# A nanobody against a putative transcriptional regulator from Acidilobus

The surface covered by this nanobody was a largely helical face of a putative transcriptional regulator from Acidilobus. It mixed nonpolar side chains, including methionine, leucine, valine and phenylalanine, with charged glutamate, lysine and arginine.

Target sequence: MNNARKQLQSPCEVAAREVMPSIRASIAYVLTTEMGLSKYEAARLLGLTPAAISNYLERKRGDKYFDQIVKDPRSMAMVKEAAGLVLVAWFNDKASQRFQYITCTICSSINEAAKRYGCQFLRSLGPAEGLKH

Starting nanobody: QVQLVESGGGMVQPGGSLRLSCAASGFTISDYFMSWVRRAPGKGPEWVSSINPKANLILYADSVKGRFTISRDNAKNTLYLQMNSLKPEDTALYYCAKAFFDDGELRFDWGQGTQVTVSS

Modelled complex:
């Protein structure tokens, strides 16, 4: 592929390729290390295979921004909340929306397109709709 | 055998406080993701709060943030829920729950629950 060739991509398409694997790796790390789940259990909660969890934990996937996420106290606190949400989703009908808000917030702190132009998805989901002003 | 026994419920006026206890036996509470869940009359279960094994992840439902505090005492193998500034909407049967996996599926052990009633 010619890397110099520009393509029309939304910040979310870039995020899906560049940032989301690191967020998934961070969540898998918290589920196994902080919460004591096996790779199999984490896979079931995240809707992944045990092989996929192993690839994230071994940093074969999601390595690019993993250290940046886990070393930043704010991002890591949000990753921990996201991990907790997958465990309580049975009883929290807003867990999916909160999880998406958390992951998009982390993404916008890292993704240069989201930093520069803002994330339209977060604007529509923000805690108080436009109070960021 | 795993047992969870909730206590500390009762009747209080709005603005009052209660402290719920959940005495655990048959397992060590600091090894598990532990939760408080409540069930109001005519409604399904509602998650209230959780604490993870390391106690470095504590979560609250938005409806209780700033009013409720989850904690545990490992020496007594007991989980607590301190409930302040109680509202009529907090009236429910409160359960302590231990998360575990059975045949690859997430499941919870429950106690019998303790009733909290907030009314004038």
């Amino acid at each position: 592929m010619n890397n110099a060739r520009k393509q029309l991509q939304s910040p979310c398409e870039v995020a899906a390729r560049e940032v989301m694997p690191s967020i998934r790796a961070s969540i898998a790390y918290v589920l196994t290390t902080e919460m004591g789940l096996s790779k199999y259990e984490a896979a079931r909660l995240l809707g992944l295979t045990p092989a996929a969890i192993s690839n994230y934990l071994e940093r074969k996937r999601g390595d690019k921004y993993f250290d940046q996420i886990v070393k930043d106290p704010r991002s890591m606190a949000m990753v921990k909340e996201a991990a907790g949400l997958v465990l309580v989703a049975w009883f929290n009908d807003k867990a999916s929306q909160r999880f998406q808000y958390i992951t998009c917030t982390i993404c916008s702190s890292i993704n240069e397109a989201a930093k520069r132009y803002g994330c339209q998805f977060l604007r529509s989901l923000g805690p108080a709709e436009g109070l960021k002003h | 055998q795993v047992q969870l026994v909730e206590s500390g419920g009762g009747m209080v006026q709005p603005g009052g406080s209660l402290r719920l206890s959940c005495a655990a036996s048959g397992f060590t509470i600091s090894d598990y993701f532990m939760s408080w869940v409540r069930r109001a009359p005519g409604k399904g279960p509602e998650w209230v709060s959780s604490i993870n094994p390391k106690a470095n992840l504590i979560l609250y439902a938005d409806s209780v943030k700033g009013r409720f505090t989850i904690s545990r005492d490992n020496a007594k193998n007991t989980l607590y829920l301190q409930m302040n500034s109680l509202k009529p909407e907090d009236t429910a049967l409160y359960y302590c729950a231990k998360a575990f996996f059975d045949d690859g599926e997430l499941r919870f052990d429950w106690g019998q629950g303790t009733q909290v009633t907030v009314s004038s």

Every structure and outcome here was computed, and binding was never measured. Residues are numbered sequentially along each chain, not by an antibody scheme.

At the start, all three of the nanobody's binding loops (CDRs) touched the target. Phe33 in CDR1 lay against target Met35, Leu87 and Val88, CDR2 met target Glu34 and Lys80, and CDR3 reached target Arg44 and Leu45. Framework residues gathered around target Phe91. Each mutant of the nanobody was made from, and compared with, the best design so far.

1. The mutant p.Leu57Ile/p.Leu59Thr/p.Phe101Arg was predicted to impair binding severely. In CDR2, Leu57 had rested on target Met35 and Lys80, and Leu59 on Gly84, while Phe101 in CDR3 had covered target Glu41 and Leu45. The mutant could not be placed reliably, perhaps because two of these nonpolar side chains had become polar.

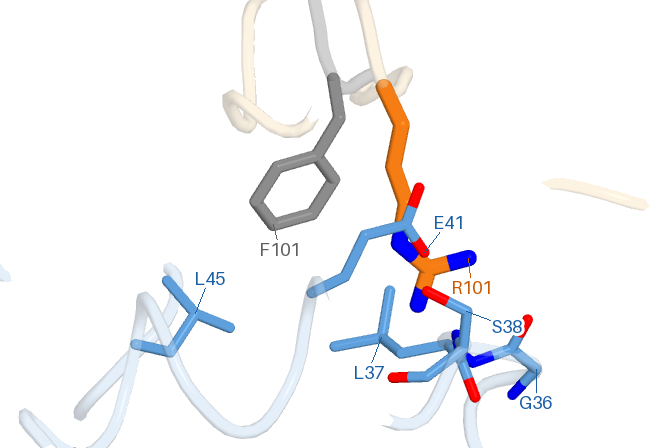
The p.Phe101Arg mutation overlaid on the earlier pose near target Leu37, Glu41 and Leu45, with the old side chain gray, the new one orange and target residues blue. Each close-up shows one of several predicted models, with close polar atoms joined by dashes; the text counts only contacts that most of the models share.

2. With p.Asn56Arg/p.Leu106Ile, the modelled interaction got weaker. Asn56 in CDR2 had hydrogen-bonded to target Glu34, and Leu106 in CDR3 had nestled against target Leu45, Leu87 and Trp90. The new arrangement was too uncertain to show which mutation mattered.

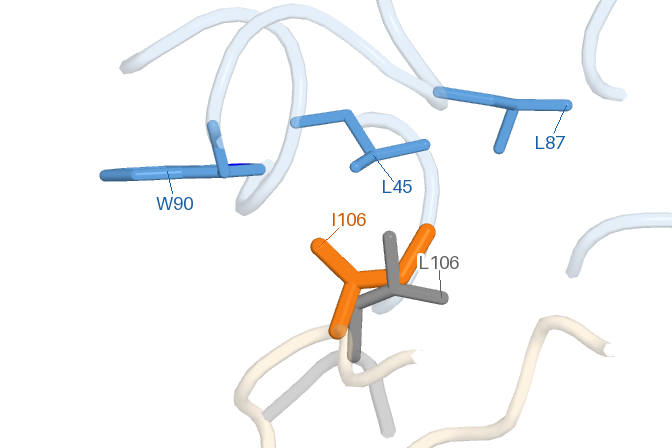
The p.Leu106Ile mutation beside target Leu45, Leu87 and Trp90.

3. Changing CDR2 by p.Asn52Arg/p.Lys54Phe/p.Leu57Asp was predicted to be highly damaging. Asn52 and Lys54 had hydrogen-bonded to the target backbone at Glu34 and Thr33, respectively. No dependable pose emerged, though putting a charged aspartate where Leu57 had touched target Met35 was one plausible cost.

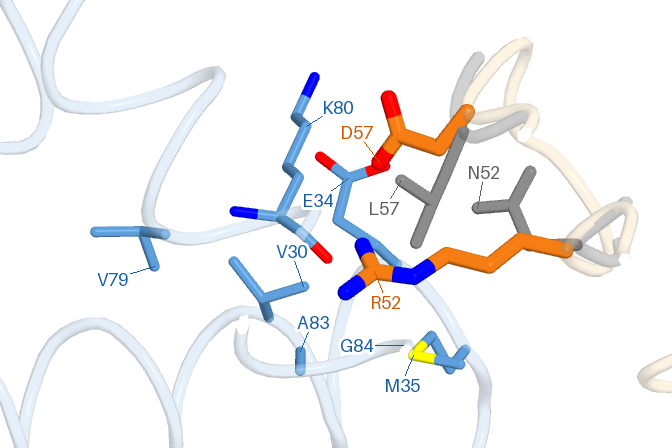
The p.Asn52Arg/p.Leu57Asp mutations overlaid on the earlier pose near target Glu34, Met35 and Lys80.

4. The modelled interaction became much weaker with p.Phe33Tyr/p.Leu57Thr/p.Phe101Tyr. Each mutation brought a hydroxyl to a nonpolar contact, including that of Phe33 with target Met35, Leu87 and Val88. Burying a hydroxyl without a partner is costly, but the pose was too doubtful to confirm that explanation.

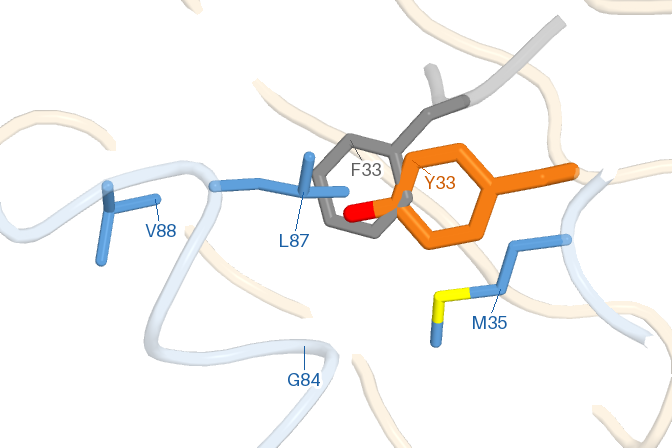
The p.Phe33Tyr mutation beside target Met35, Leu87 and Val88.

5. The pair p.Leu59Ile/p.Gly104His was predicted to improve binding. Ile59 kept the contact with target Gly84 and added Glu81. In CDR3, Gly104's backbone hydrogen bond to target Arg44 gave way to packing of His104 against target Tyr40. The added packing may have outweighed a new, potentially repulsive approach of framework Lys65 to target Arg98. Both mutations were carried forward.

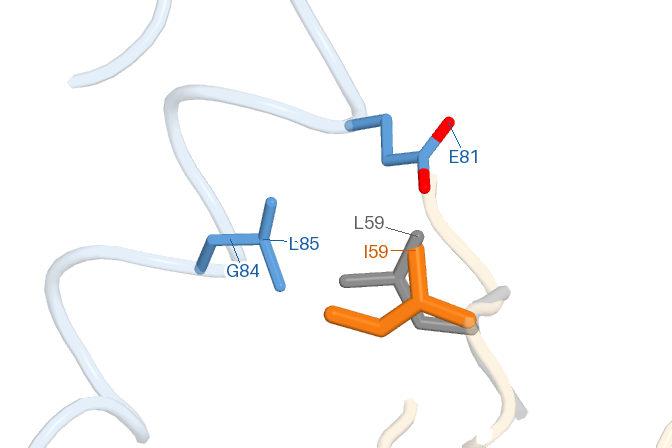
The p.Leu59Ile mutation beside target Glu81, Gly84 and Leu85.

6. For p.Asn52Thr/p.Lys54Arg/p.Phe101Ile, the prediction was greatly impaired binding. The mutations replaced both CDR2 residues that had bonded to the target backbone and removed the ring lying on target Leu37, Glu41 and Leu45. The resulting contacts could not be established.

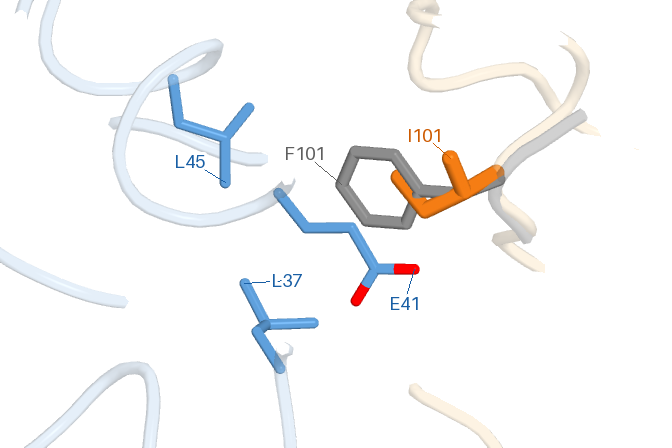
The p.Phe101Ile mutation overlaid on the earlier pose near target Leu37, Glu41 and Leu45.

7. In CDR1, p.Tyr32Ser was predicted to be tolerated, leaving binding about the same. Neither side chain made a lasting contact with the target, which probably explained the indifference. Tyr32 was retained.

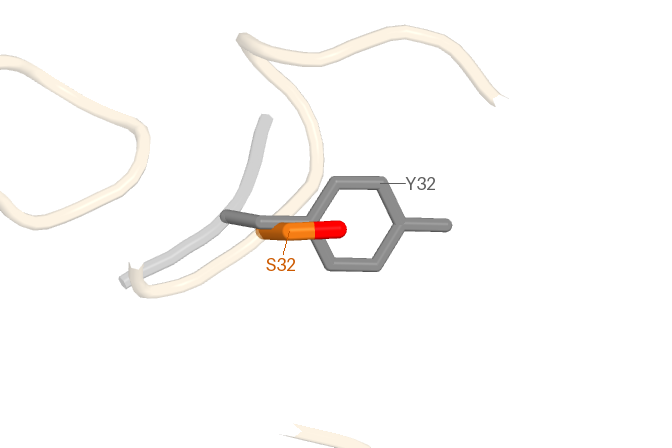
The p.Tyr32Ser mutation, with no target residue near enough to draw.

8. With p.Ser35Ile/p.Asn56Arg/p.Leu57Phe, the modelled interaction got stronger. Ser35 in CDR1 had only grazed target Val88, whereas isoleucine packed against Val88 and Phe91. Phe57 kept target Met35 and Lys80, left Gly84 and gained Val30 and Glu34. Arg56 lost asparagine's hydrogen bond and found no steady partner, and framework Trp47 lost its hold on target Phe91. Fuller nonpolar packing may have compensated, though no mutation could be credited alone. All three were kept.

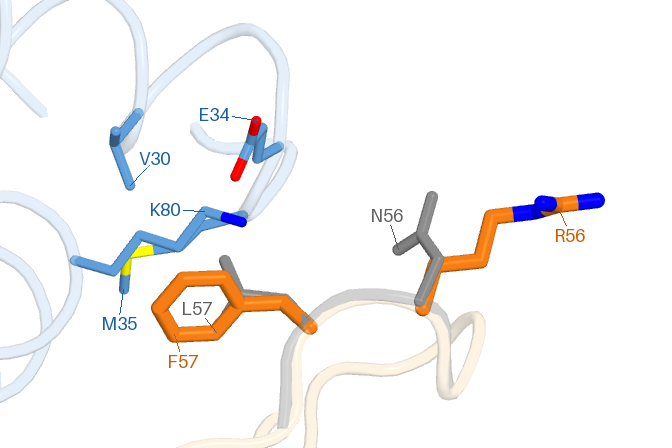
The p.Asn56Arg/p.Leu57Phe mutations near target Val30, Glu34, Met35 and Lys80, with the old binder overlaid on the new pose.

9. The combination p.Asn52Arg/p.His104Tyr/p.Phe108Ile was predicted to be very damaging. Arg52 exchanged the hydrogen bond to target Glu34 for contact with Gly36 and a salt bridge to Glu41, while binder positions 104 and 108 kept their partners. The nanobody shifted, separating its Phe33 from target Met35 and its Pro45 from target Phe91. The salt bridge apparently could not repay such losses.

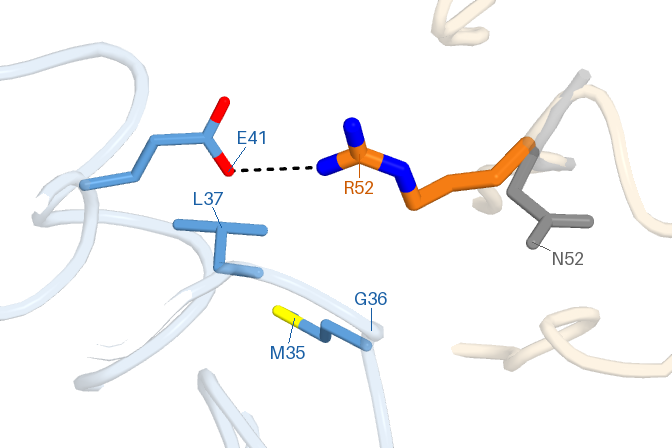
The p.Asn52Arg mutation near target Gly36 and Glu41, with the old binder overlaid on the new pose.

10. On its own, p.Asn52Tyr was predicted to be highly advantageous. Asparagine had offered a hydrogen bond to the backbone of target Glu34. Tyrosine lay against target Val30, Glu34, Met35 and Lys80 and bonded to the Lys80 backbone, suggesting that the site suited a large ring with a polar tip. As the pose shifted, binder Phe57 gave up target Val30 and Met35, and Trp47 regained target Phe91. Tyr52 joined the best design so far.

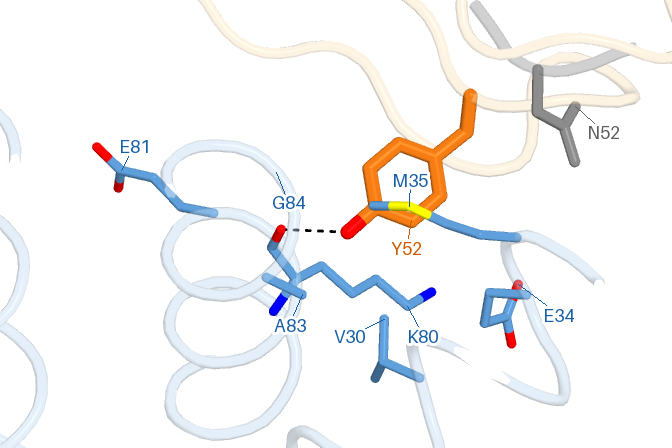
The p.Asn52Tyr mutation among target Val30, Glu34, Met35 and Lys80.

11. The CDR2 mutation p.Pro53Asp weakened the modelled interaction. Proline had touched target Met35, but aspartate made no stable contact, and neighbouring Tyr52 lost target Val30, Glu34 and its hydrogen bond to Lys80. Proline's rigidity may have helped to position the tyrosine.

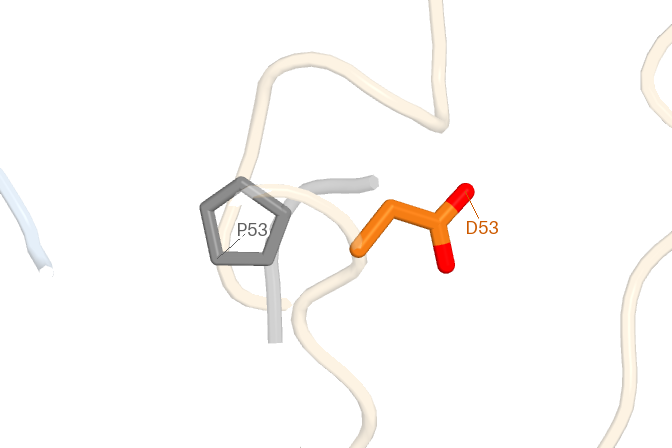
The p.Pro53Asp mutation, with the old binder overlaid on the new pose and no target residue near enough to draw.

12. Binding was predicted to be sharply impaired by p.Ile59Asp/p.Glu105Asp. In CDR3, Asp105 preserved the salt bridge to target Arg44. Ile59 had packed against target Glu81 and Gly84, whereas Asp59 merely brushed Gly84. Lost packing and a negative charge near Glu81 were plausible causes, although neither mutation was tried alone.

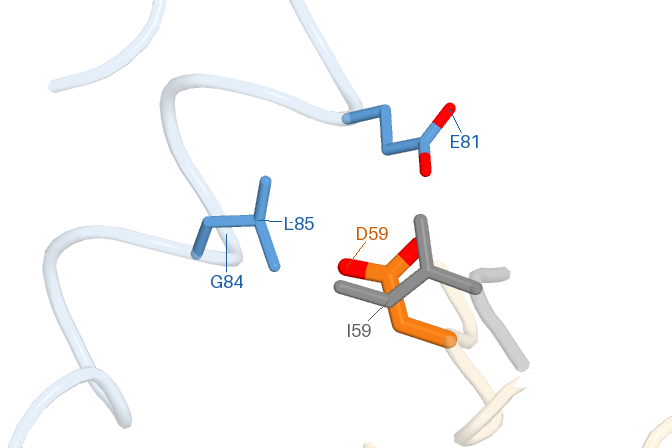
The p.Ile59Asp mutation beside target Glu81, Gly84 and Leu85.

13. The reversion p.Ile59Leu left the modelled interaction essentially unchanged. Leucine touched target Glu81 and Gly84 as isoleucine had, so the exact branching seemed unimportant in this design. Ile59 stayed.

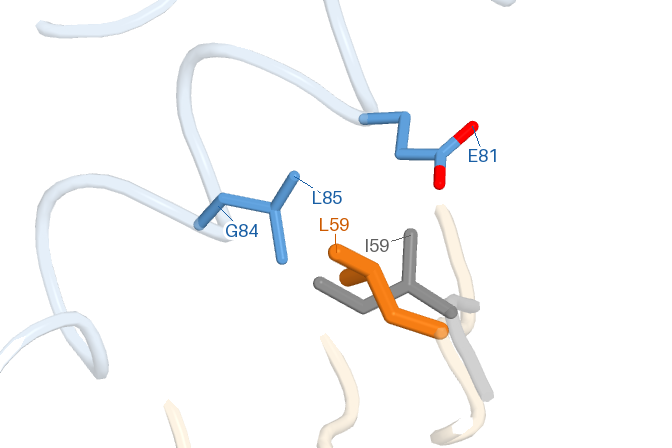
The p.Ile59Leu mutation beside target Glu81, Gly84 and Leu85.

14. After p.Tyr52Gln, the modelled interaction was far weaker. Glutamine touched target Met35 and, like the original asparagine, bonded to the Glu34 backbone, but it lost Val30 and Lys80, and the pose moved. A flexible polar side chain seemed unable to fill the ring's place.

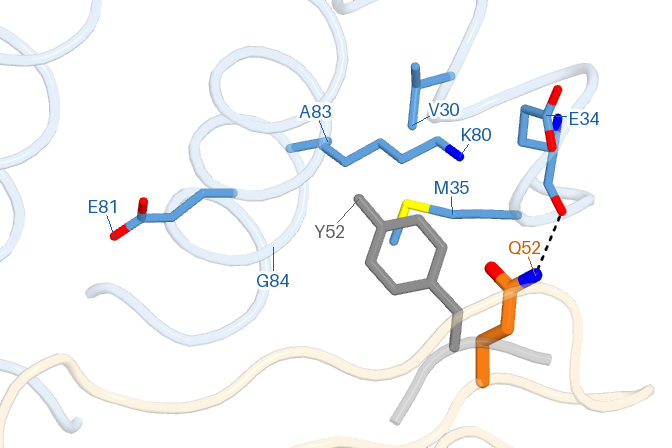
The p.Tyr52Gln mutation among target Val30, Glu34, Met35 and Lys80.

15. The mutant p.Phe57Ile/p.Phe101Ile/p.Glu105Asp was predicted to be severely damaging. Phe57 had by now settled against target Ala77, Lys80 and Glu81, and Phe101 still covered Leu37, Glu41 and Leu45. Removing both rings may have cost too much packing, but there was no trustworthy pose to inspect.

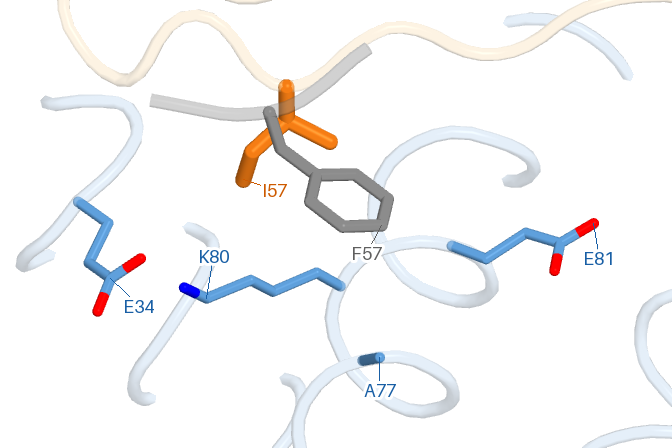
The p.Phe57Ile mutation beside target Ala77, Lys80 and Glu81.

16. The single mutation p.Phe101Tyr was predicted to impair binding greatly. Adding just a hydroxyl to the ring that had lain on target Leu37, Glu41 and Leu45 left the nanobody's placement uncertain. Since the mutants carrying arginine or isoleucine here had also fared badly, the site appeared to prefer a wholly nonpolar aromatic ring.

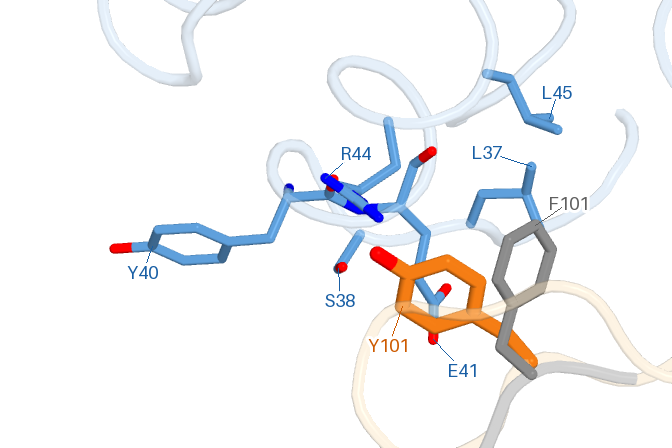
The p.Phe101Tyr mutation overlaid on the earlier pose near target Leu37, Glu41 and Leu45.

The best design overall was mutant 10, carrying p.Ser35Ile/p.Asn52Tyr/p.Asn56Arg/p.Leu57Phe/p.Leu59Ile/p.Gly104His. Its modelled interaction was far stronger than that of the starting nanobody, and its interface was predicted with confidence.

Final sequence: QVQLVESGGGMVQPGGSLRLSCAASGFTISDYFMIWVRRAPGKGPEWVSSIYPKARFIIYADSVKGRFTISRDNAKNTLYLQMNSLKPEDTALYYCAKAFFDDHELRFDWGQGTQVTVSS

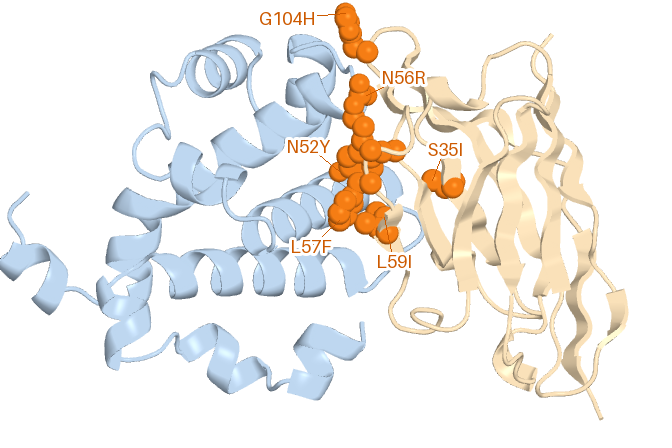
The final complex, with the target pale blue, the nanobody pale orange and side chains that differ from the start as orange spheres.

Against this target, the predictions favored broad nonpolar and aromatic packing. Single mutations gave the clearest support to three binder residues: tyrosine at 52, between target Val30, Met35 and Lys80; proline beside it at 53; and phenylalanine at 101, over target Leu37 and Leu45. The favored design also had a ring at 57 against target Ala77, Lys80 and Glu81, and accepted isoleucine or leucine at 59. Binder Phe33 and Leu106 covered target Leu87, while Ile35, Val37, Pro45, Trp47, Phe108 and Trp110 surrounded target Phe91.

Polar residues completed that interface, though their individual worth was not isolated. Binder Arg56 ended up in a salt bridge with target Glu34, Glu105 paired with target Arg44, and His104 rested on target Tyr40.

The predictions argued against glutamine at binder position 52, aspartate at 53 and an added hydroxyl at 101. Less directly, combined mutants warned against polar or charged side chains at 57 and 59, and against gaining a salt bridge at the expense of established packing.